# Single replacements in a nanobody against a Bacillaceae phosphopantetheine attachment site

The target is a phosphopantetheine attachment site domain from Bacillaceae. The surface facing the nanobody (VHH) binder is formed by helices and adjoining loops, and mixes hydrophobic and acidic side chains.

Target sequence: MESTKHKILSLLSSEHSGVFPIEQIQEHLTLFEIGFDSVRYMEFIVLVEEMLNIEYPDNLLDIDSSMTVREIISTVLTVDV

Starting nanobody: EVQLVESGGGLVQAGGSLRLSCAASGSTLSIYSLRWYRQAPGKQRELVASIYKSGNTRYVDSVKGRFTISRDNAENTLYLQMNSLKPEDTAVYYCWDLYLRIRGGHYWGQGTQVTVSS

Predicted starting complex, target first:
């Protein structure tokens, strides 16, 4: 266990779609600051869909350079009803 | 510029079948998530089916057991096999590609009309 939040952080980390080890991924950092580009974001979304067995809502896919780790976690948790 | 091109629609009697196809003009369909949506007159566009990178599929309840989404990577084509069609399936059907959506925003093709007569 476990928490869905921890699983999301793992998917953002170098273990999966990201660049940095999970220990360096702080919630106030933007996705850009943790090394994400459109390709890594795409892979993260695929991993989230597979982990939660869901379709990530089309209207939630738009992000900008200010999107933080905290915000993406919150968004994913909202989708994981 | 990449465009999604849907085909295979038509007029069919209730209980009939159609197979829809989707291709990307000027590119290939991505290996990422692909979906079919539909839009009936006066209604919002709604999700019908999804296929993921893993090959796993999901369907909305109203089409489960009747529709099958599949992809053929060699043919660069997404399919929707629609069996046991009902008048409520009447809509314009659109395909959707996660890569194009993230890289280019909303890439909707013209769609393909499916009309199911009772």
């Amino acid at each position: 266990m476990e928490s869905t939040k921890h699983k999301i952080l793992s998917l953002l980390s170098s273990e999966h779609s990201g660049v940095f080890p999970i220990e360096q991924i702080q919630e106030h950092l933007t996705l850009f600051e943790i090394g994400f580009d459109s390709v890594r974001y795409m892979e993260f979304i695929v991993l989230v869909e597979e982990m939660l067995n869901i379709e990530y809502p089309d209207n939630l896919l738009d992000i900008d350079s200010s999107m933080t780790v905290r915000e993406i976690i919150s968004t994913v948790l909202t989708v994981d009803v | 510029e990449v465009q999604l091109v849907e085909s295979g629609g038509g007029l069919v009697q209730a209980g009939g079948s159609l197979r829809l196809s989707c291709a990307a003009s000027g590119s290939t369909l991505s290996i990422y998530s692909l979906r079919w949506y539909r839009q009936a007159p006066g209604k919002q566009r709604e999700l019908v089916a999804s296929i993921y990178k893993s090959g796993n599929t999901r369907y909305v309840d109203s089409v489960k057991g009747r529709f099958t989404i599949s992809r053929d990577n060699a043919e660069n084509t997404l399919y929707l096999q629609m069996n046991s069609l009902k008048p409520e399936d009447t809509a314009v059907y659109y395909c959707w590609d996660l890569y194009l959506r993230i890289r280019g925003g909303h890439y909707w093709g013209q769609g393909t009309q499916v009309t199911v007569s009772s």

Residues are numbered sequentially along each chain, not by an antibody scheme. The site's hydrophobic residues include Y41, M42, I45, V46 and L61, and its acidic residues are E43, E49, E50, E55, D58 and D62. All structures and effects on binding are computed rather than measured. Each variant carries one replacement and is compared with the reference, the best design so far, which is initially the starting nanobody.

## Y52E

Y52E, in CDR2, is predicted to diminish binding sharply. The tyrosine lies against target E49 and hydrogen bonds to E55 and the backbone of I54, whereas the glutamate variant cannot be placed reliably on the target. Losing the ring while adding negative charge among acidic residues is the likely cause.

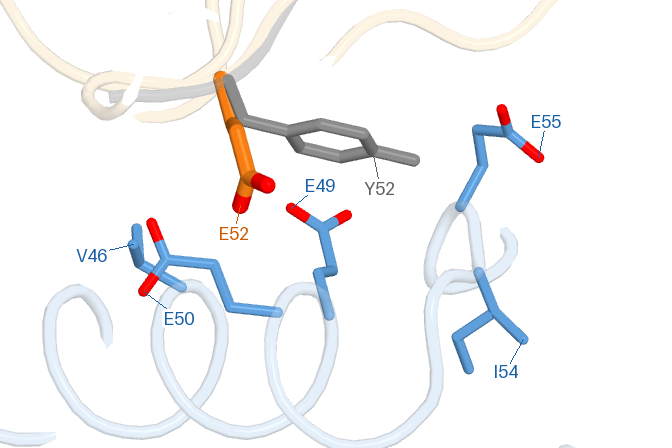
Y52E overlaid on the reference pose near target V46, E49, E50, I54 and E55, with the old side chain in gray, the new one in orange and target residues in blue. Here and below, any dashes link polar atoms that lie close in one sampled model; the text follows the consensus of the predictions, so the two can differ.

## R58Y

The CDR2 replacement R58Y underperforms in silico. The arginine runs along target N53, I54 and E55, forming a salt bridge with E55 and a hydrogen bond to the N53 backbone. Tyrosine cannot supply the charge pairing, which may explain the decline, although the variant's binding geometry is uncertain.

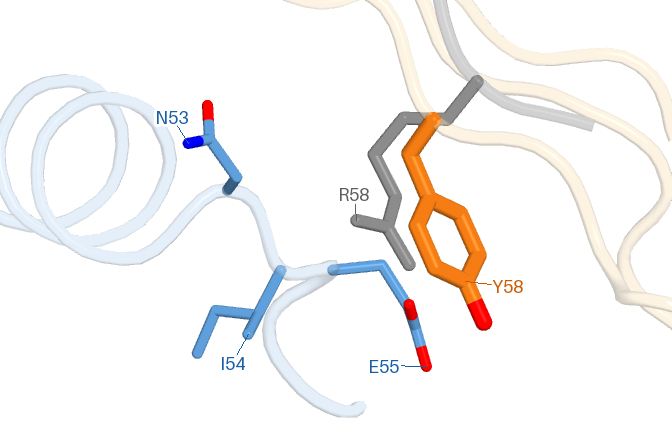
R58Y beside target N53, I54 and E55.

## R101L

The calculation strongly disfavors R101L, in CDR3. The arginine forms salt bridges with target D58 and D62, hydrogen bonds to the D58 backbone and rests against L61. No dependable complex emerges with leucine, which could in principle keep the nonpolar contact but none of the polar ones.

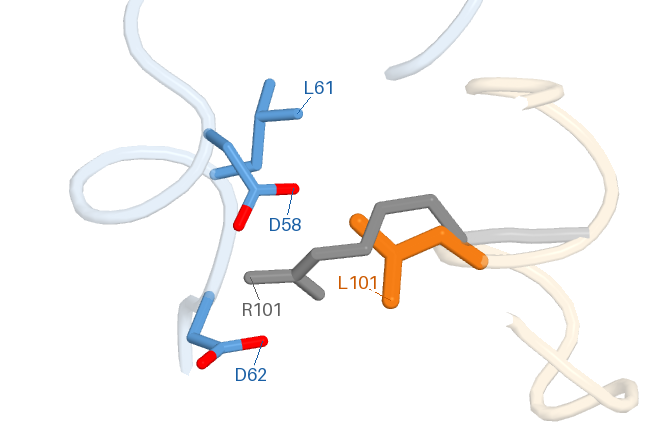
R101L superimposed on the reference pose, with target D58, L61 and D62.

## S33L

S33L, in CDR1, is predicted to boost binding greatly. The serine hydrogen bonds to target E49, while the leucine only grazes V46 and E49, so its own contacts hardly explain the gain.

The surrounding interface shifts, however. New hydrogen bonds join binder Y52 to target E49, binder N56 to target E50, and binder R58 to the E49 backbone. Binder S50 and Y52 lose their hydrogen bonds to target E55, and binder Y32 loses contact with target V46. The larger side chain may therefore act indirectly, by settling CDR2 against E49 and E50. This variant becomes the reference.

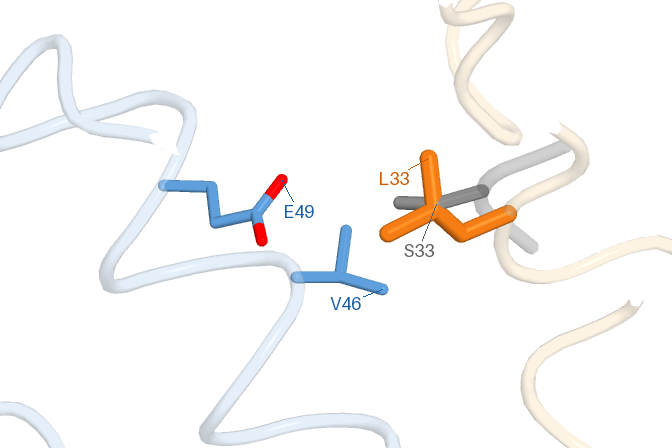
S33L next to target V46 and E49.

## L98R

Made on the S33L background, the CDR3 replacement L98R underperforms by a wide margin in silico. The leucine sits on a hydrophobic patch formed by target M42, I45 and L61. The arginine variant has no well-defined placement, plausibly because burying a charge on this patch is costly.

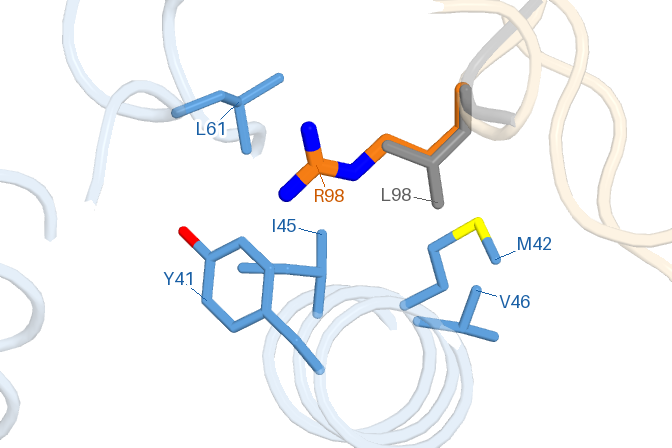
L98R overlaid on the reference pose, among target Y41, M42, I45, V46 and L61.

## R35L

A large loss of binding is predicted for R35L, in CDR1. The arginine makes a salt bridge with target E49 and a hydrogen bond to the backbone of Y56. Leucine can form neither, which probably explains why the variant finds no convincing position on the target.

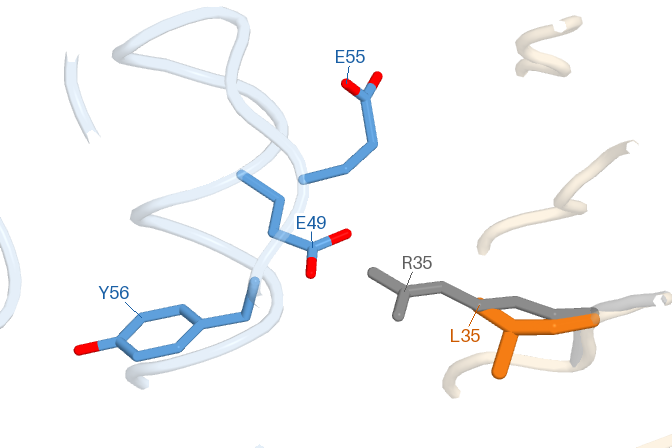
R35L laid onto the reference pose, with target E49, E55 and Y56.

## R35Y

R35Y is heavily disfavored by the calculation, and its orientation on the target is unresolved. Tyrosine is large and can donate a hydrogen bond, but these properties apparently do not substitute for the arginine's links to target E49 and Y56.

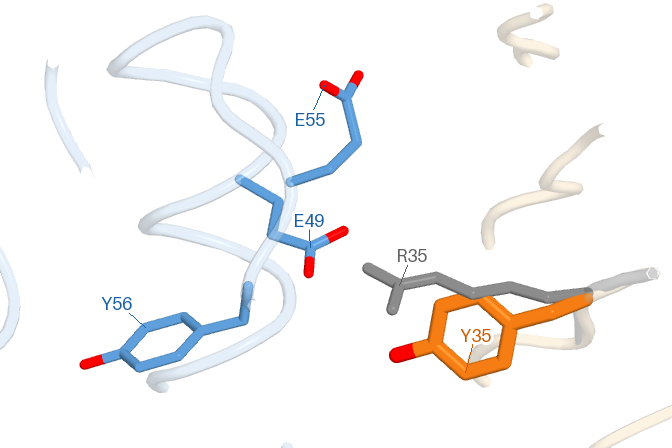
R35Y superimposed on the reference pose beside target E49, E55 and Y56.

## R101Y

R101Y is predicted to diminish binding. The tyrosine keeps contact with target L61 but gives up the salt bridges to D58 and D62 and the hydrogen bond to the D58 backbone. Elsewhere, target E55 gains a salt bridge with binder R35 and a hydrogen bond with binder Y37, while losing contact with binder L47. Binder R35 and R58 also lose their hydrogen bonds to the target backbone at Y56 and I54, respectively. The new interactions seem insufficient to repay these losses.

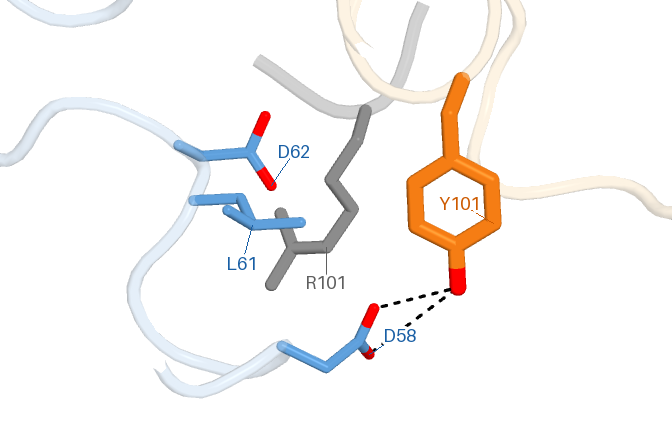
R101Y facing target D58, L61 and D62.

## I102Y

In silico, the CDR3 variant I102Y underperforms severely. The isoleucine lies against target Y41, M42 and L61, and the tyrosine keeps these neighbors while adding a hydrogen bond to the L61 backbone. However, binder R101 loses its contact with L61, and binder R103 its hydrogen bond to target S38. The bulkier ring may disturb the rest of the loop, at a cost greater than the added bond is worth.

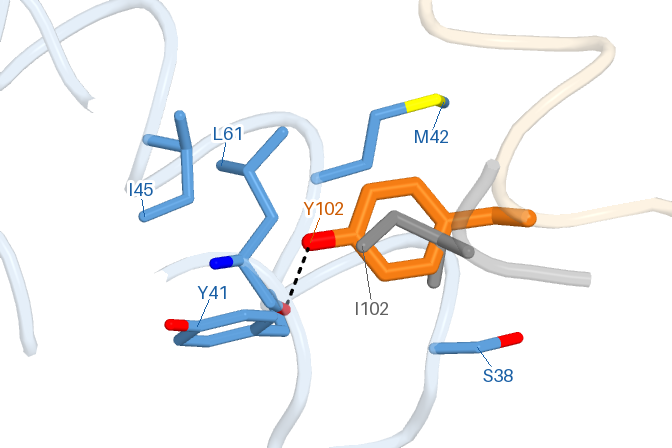
I102Y among target S38, Y41, M42, I45 and L61.

## L98K

L98K is expected to diminish binding substantially. The leucine's nonpolar contacts with target M42, I45 and L61 give way to a complex too uncertain to interpret. Together with L98R, this suggests that positive charge is unwelcome here, despite the acidic residues nearby.

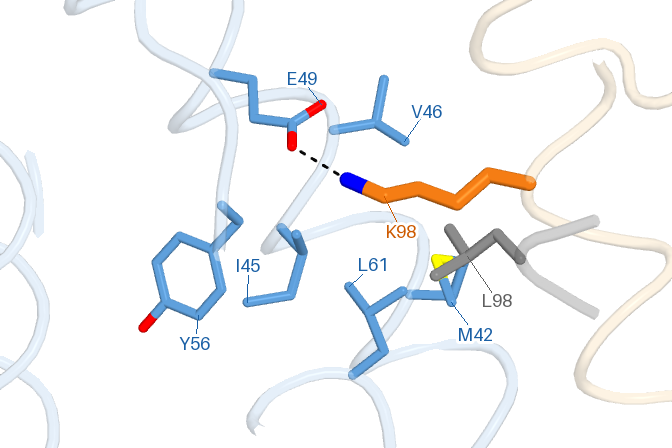
L98K with target M42, I45, V46, E49, Y56 and L61.

## I102E

The calculation strongly disfavors I102E and yields no trustworthy arrangement for it. In the isoleucine's place, a carboxylate would face hydrophobic target Y41, M42 and L61, with acidic D62 nearby. Both desolvation and charge repulsion could contribute.

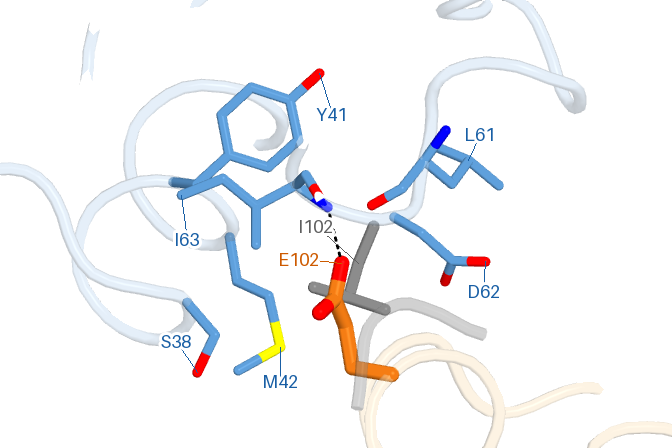
I102E near target S38, Y41, M42, L61, D62 and I63.

## R58I

R58I underperforms the reference in silico. On the S33L background, the arginine hydrogen bonds to the target backbone at E49, E50 and I54, leans on N53 and pairs with E55. Isoleucine retains only a glancing contact with N53. Target E55 instead engages binder R35 through a salt bridge and binder Y37 through a hydrogen bond, which may cushion the loss.

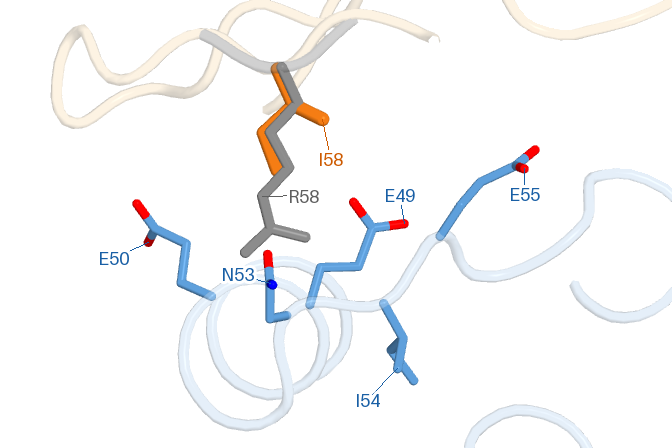
R58I alongside target E49, E50, N53, I54 and E55.

## R35H

With R35H, predicted binding diminishes steeply, and no clear binding mode is found. Histidine is shorter than arginine and mostly uncharged at neutral pH, so it probably cannot maintain the salt bridge to target E49 while reaching the Y56 backbone.

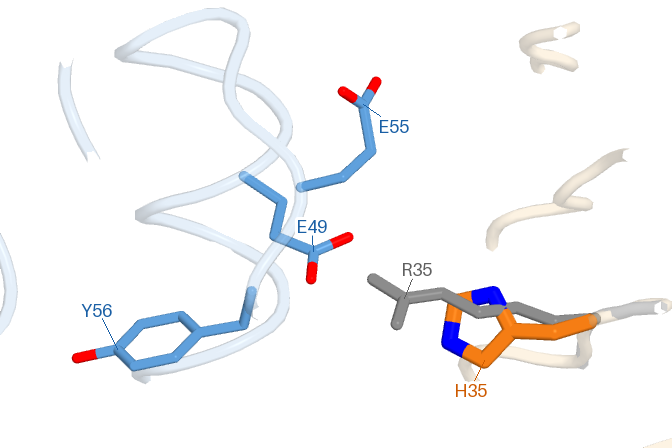
R35H overlaid on the reference pose near target E49, E55 and Y56.

## Y99R

Y99R, in CDR3, is favored by the calculation. Tyrosine and arginine both rest against target M42, and no new salt bridge appears, so the contacts do not explain the improvement. Longer-range attraction to the acidic target is one possibility. The replacement is kept, making S33L/Y99R the reference.

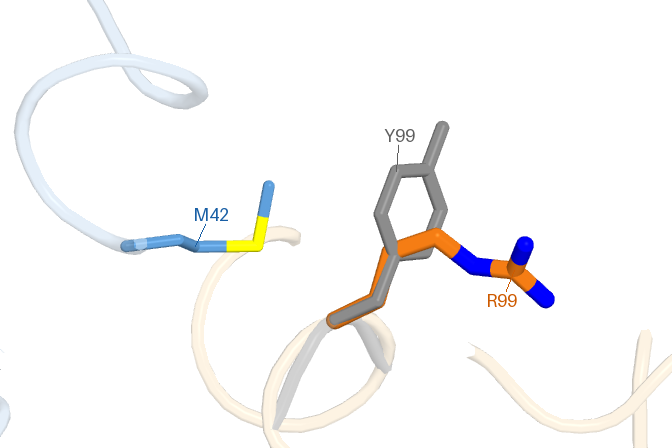
Y99R next to target M42.

## R35Q

Against the new reference, R35Q greatly underperforms in silico and cannot be positioned with any certainty. Glutamine can hydrogen bond but cannot form the arginine's salt bridge with target E49. Its result matches those of leucine, tyrosine and histidine, suggesting that this position needs arginine's charge, its reach or both.

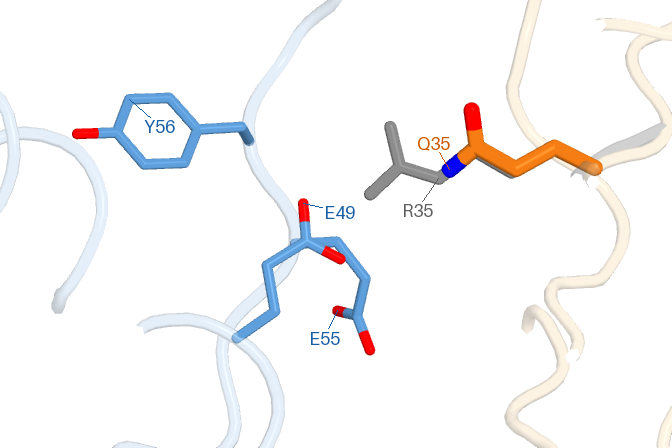
R35Q laid onto the reference pose beside target E49, E55 and Y56.

## H106P

H106P, in CDR3, leaves predicted binding essentially unchanged. Neither histidine nor proline makes a persistent contact with the target, and the loop appears to tolerate proline's restricted backbone here. The replacement is not carried forward.

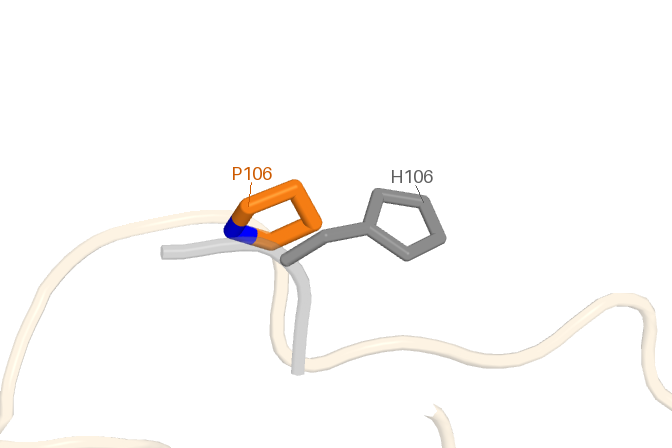
H106P, with no target residue close enough to be drawn.

## R58H

The calculation disfavors R58H. Histidine contacts target E55 and hydrogen bonds to it, but the salt bridge, the N53 contact and the bonds to the backbone of E49, E50 and I54 are gone. As with tyrosine and isoleucine, the side chain seems unable to match a long, charged arginine that engages several acceptors at once.

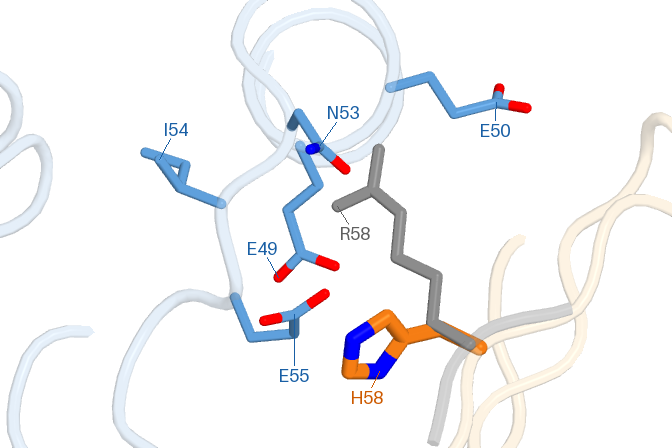
R58H with target E49, E50, N53, I54 and E55.

## R101Q

R101Q is predicted to diminish binding markedly. The glutamine only brushes target L61 and keeps none of the arginine's interactions with D58 and D62. Binder R35 also loses its hydrogen bond to the backbone of target Y56. Since aliphatic, aromatic and polar neutral residues all fall short at position 101, charge pairing is probably central to its role.

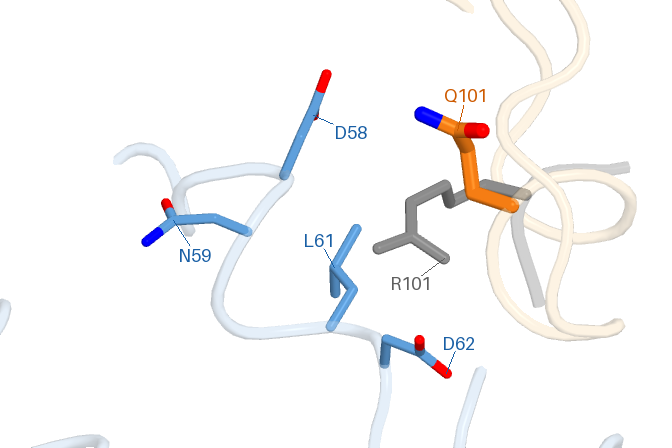
R101Q near target D58, N59, L61 and D62.

## The S33L/Y99R design

The best design overall is S33L/Y99R, which far outperforms the starting nanobody in silico and has a confidently predicted interface.

Final nanobody: EVQLVESGGGLVQAGGSLRLSCAASGSTLSIYLLRWYRQAPGKQRELVASIYKSGNTRYVDSVKGRFTISRDNAENTLYLQMNSLKPEDTAVYYCWDLRLRIRGGHYWGQGTQVTVSS

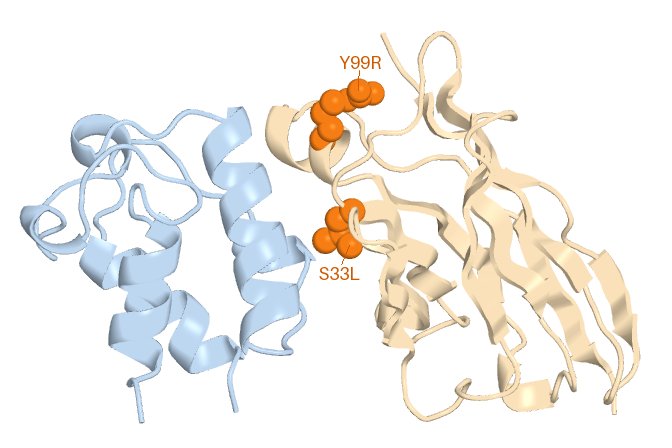
The whole final complex, with the target in pale blue, the binder in pale orange and the side chains changed by S33L/Y99R as orange spheres.

## What the predictions favor against this target

The predictions favor a binder that meets the target's acidic residues with arginines. Binder R35 pairs with target E49, R58 with E55, and R101 with D58 and D62, and each also hydrogen bonds to the target backbone. Every replacement tried at these positions is disfavored, most severely at 35 and 101. Binder Y52, supported by S54 and N56, supplies uncharged hydrogen-bonding partners for target E49 and E50.

Over the hydrophobic patch around target Y41, M42 and I45, the favored side chains are the aliphatic L98 and I102. Leucine is strongly preferred to serine at binder position 33, apparently through its effect on neighboring contacts, and arginine is preferred to tyrosine at 99. Position 106 accepts either histidine or proline.

The calculations argue against removing the salt-bridging arginines, placing glutamate at 52 or 102, enlarging 102 to tyrosine, or putting positive charge onto the hydrophobic patch at 98.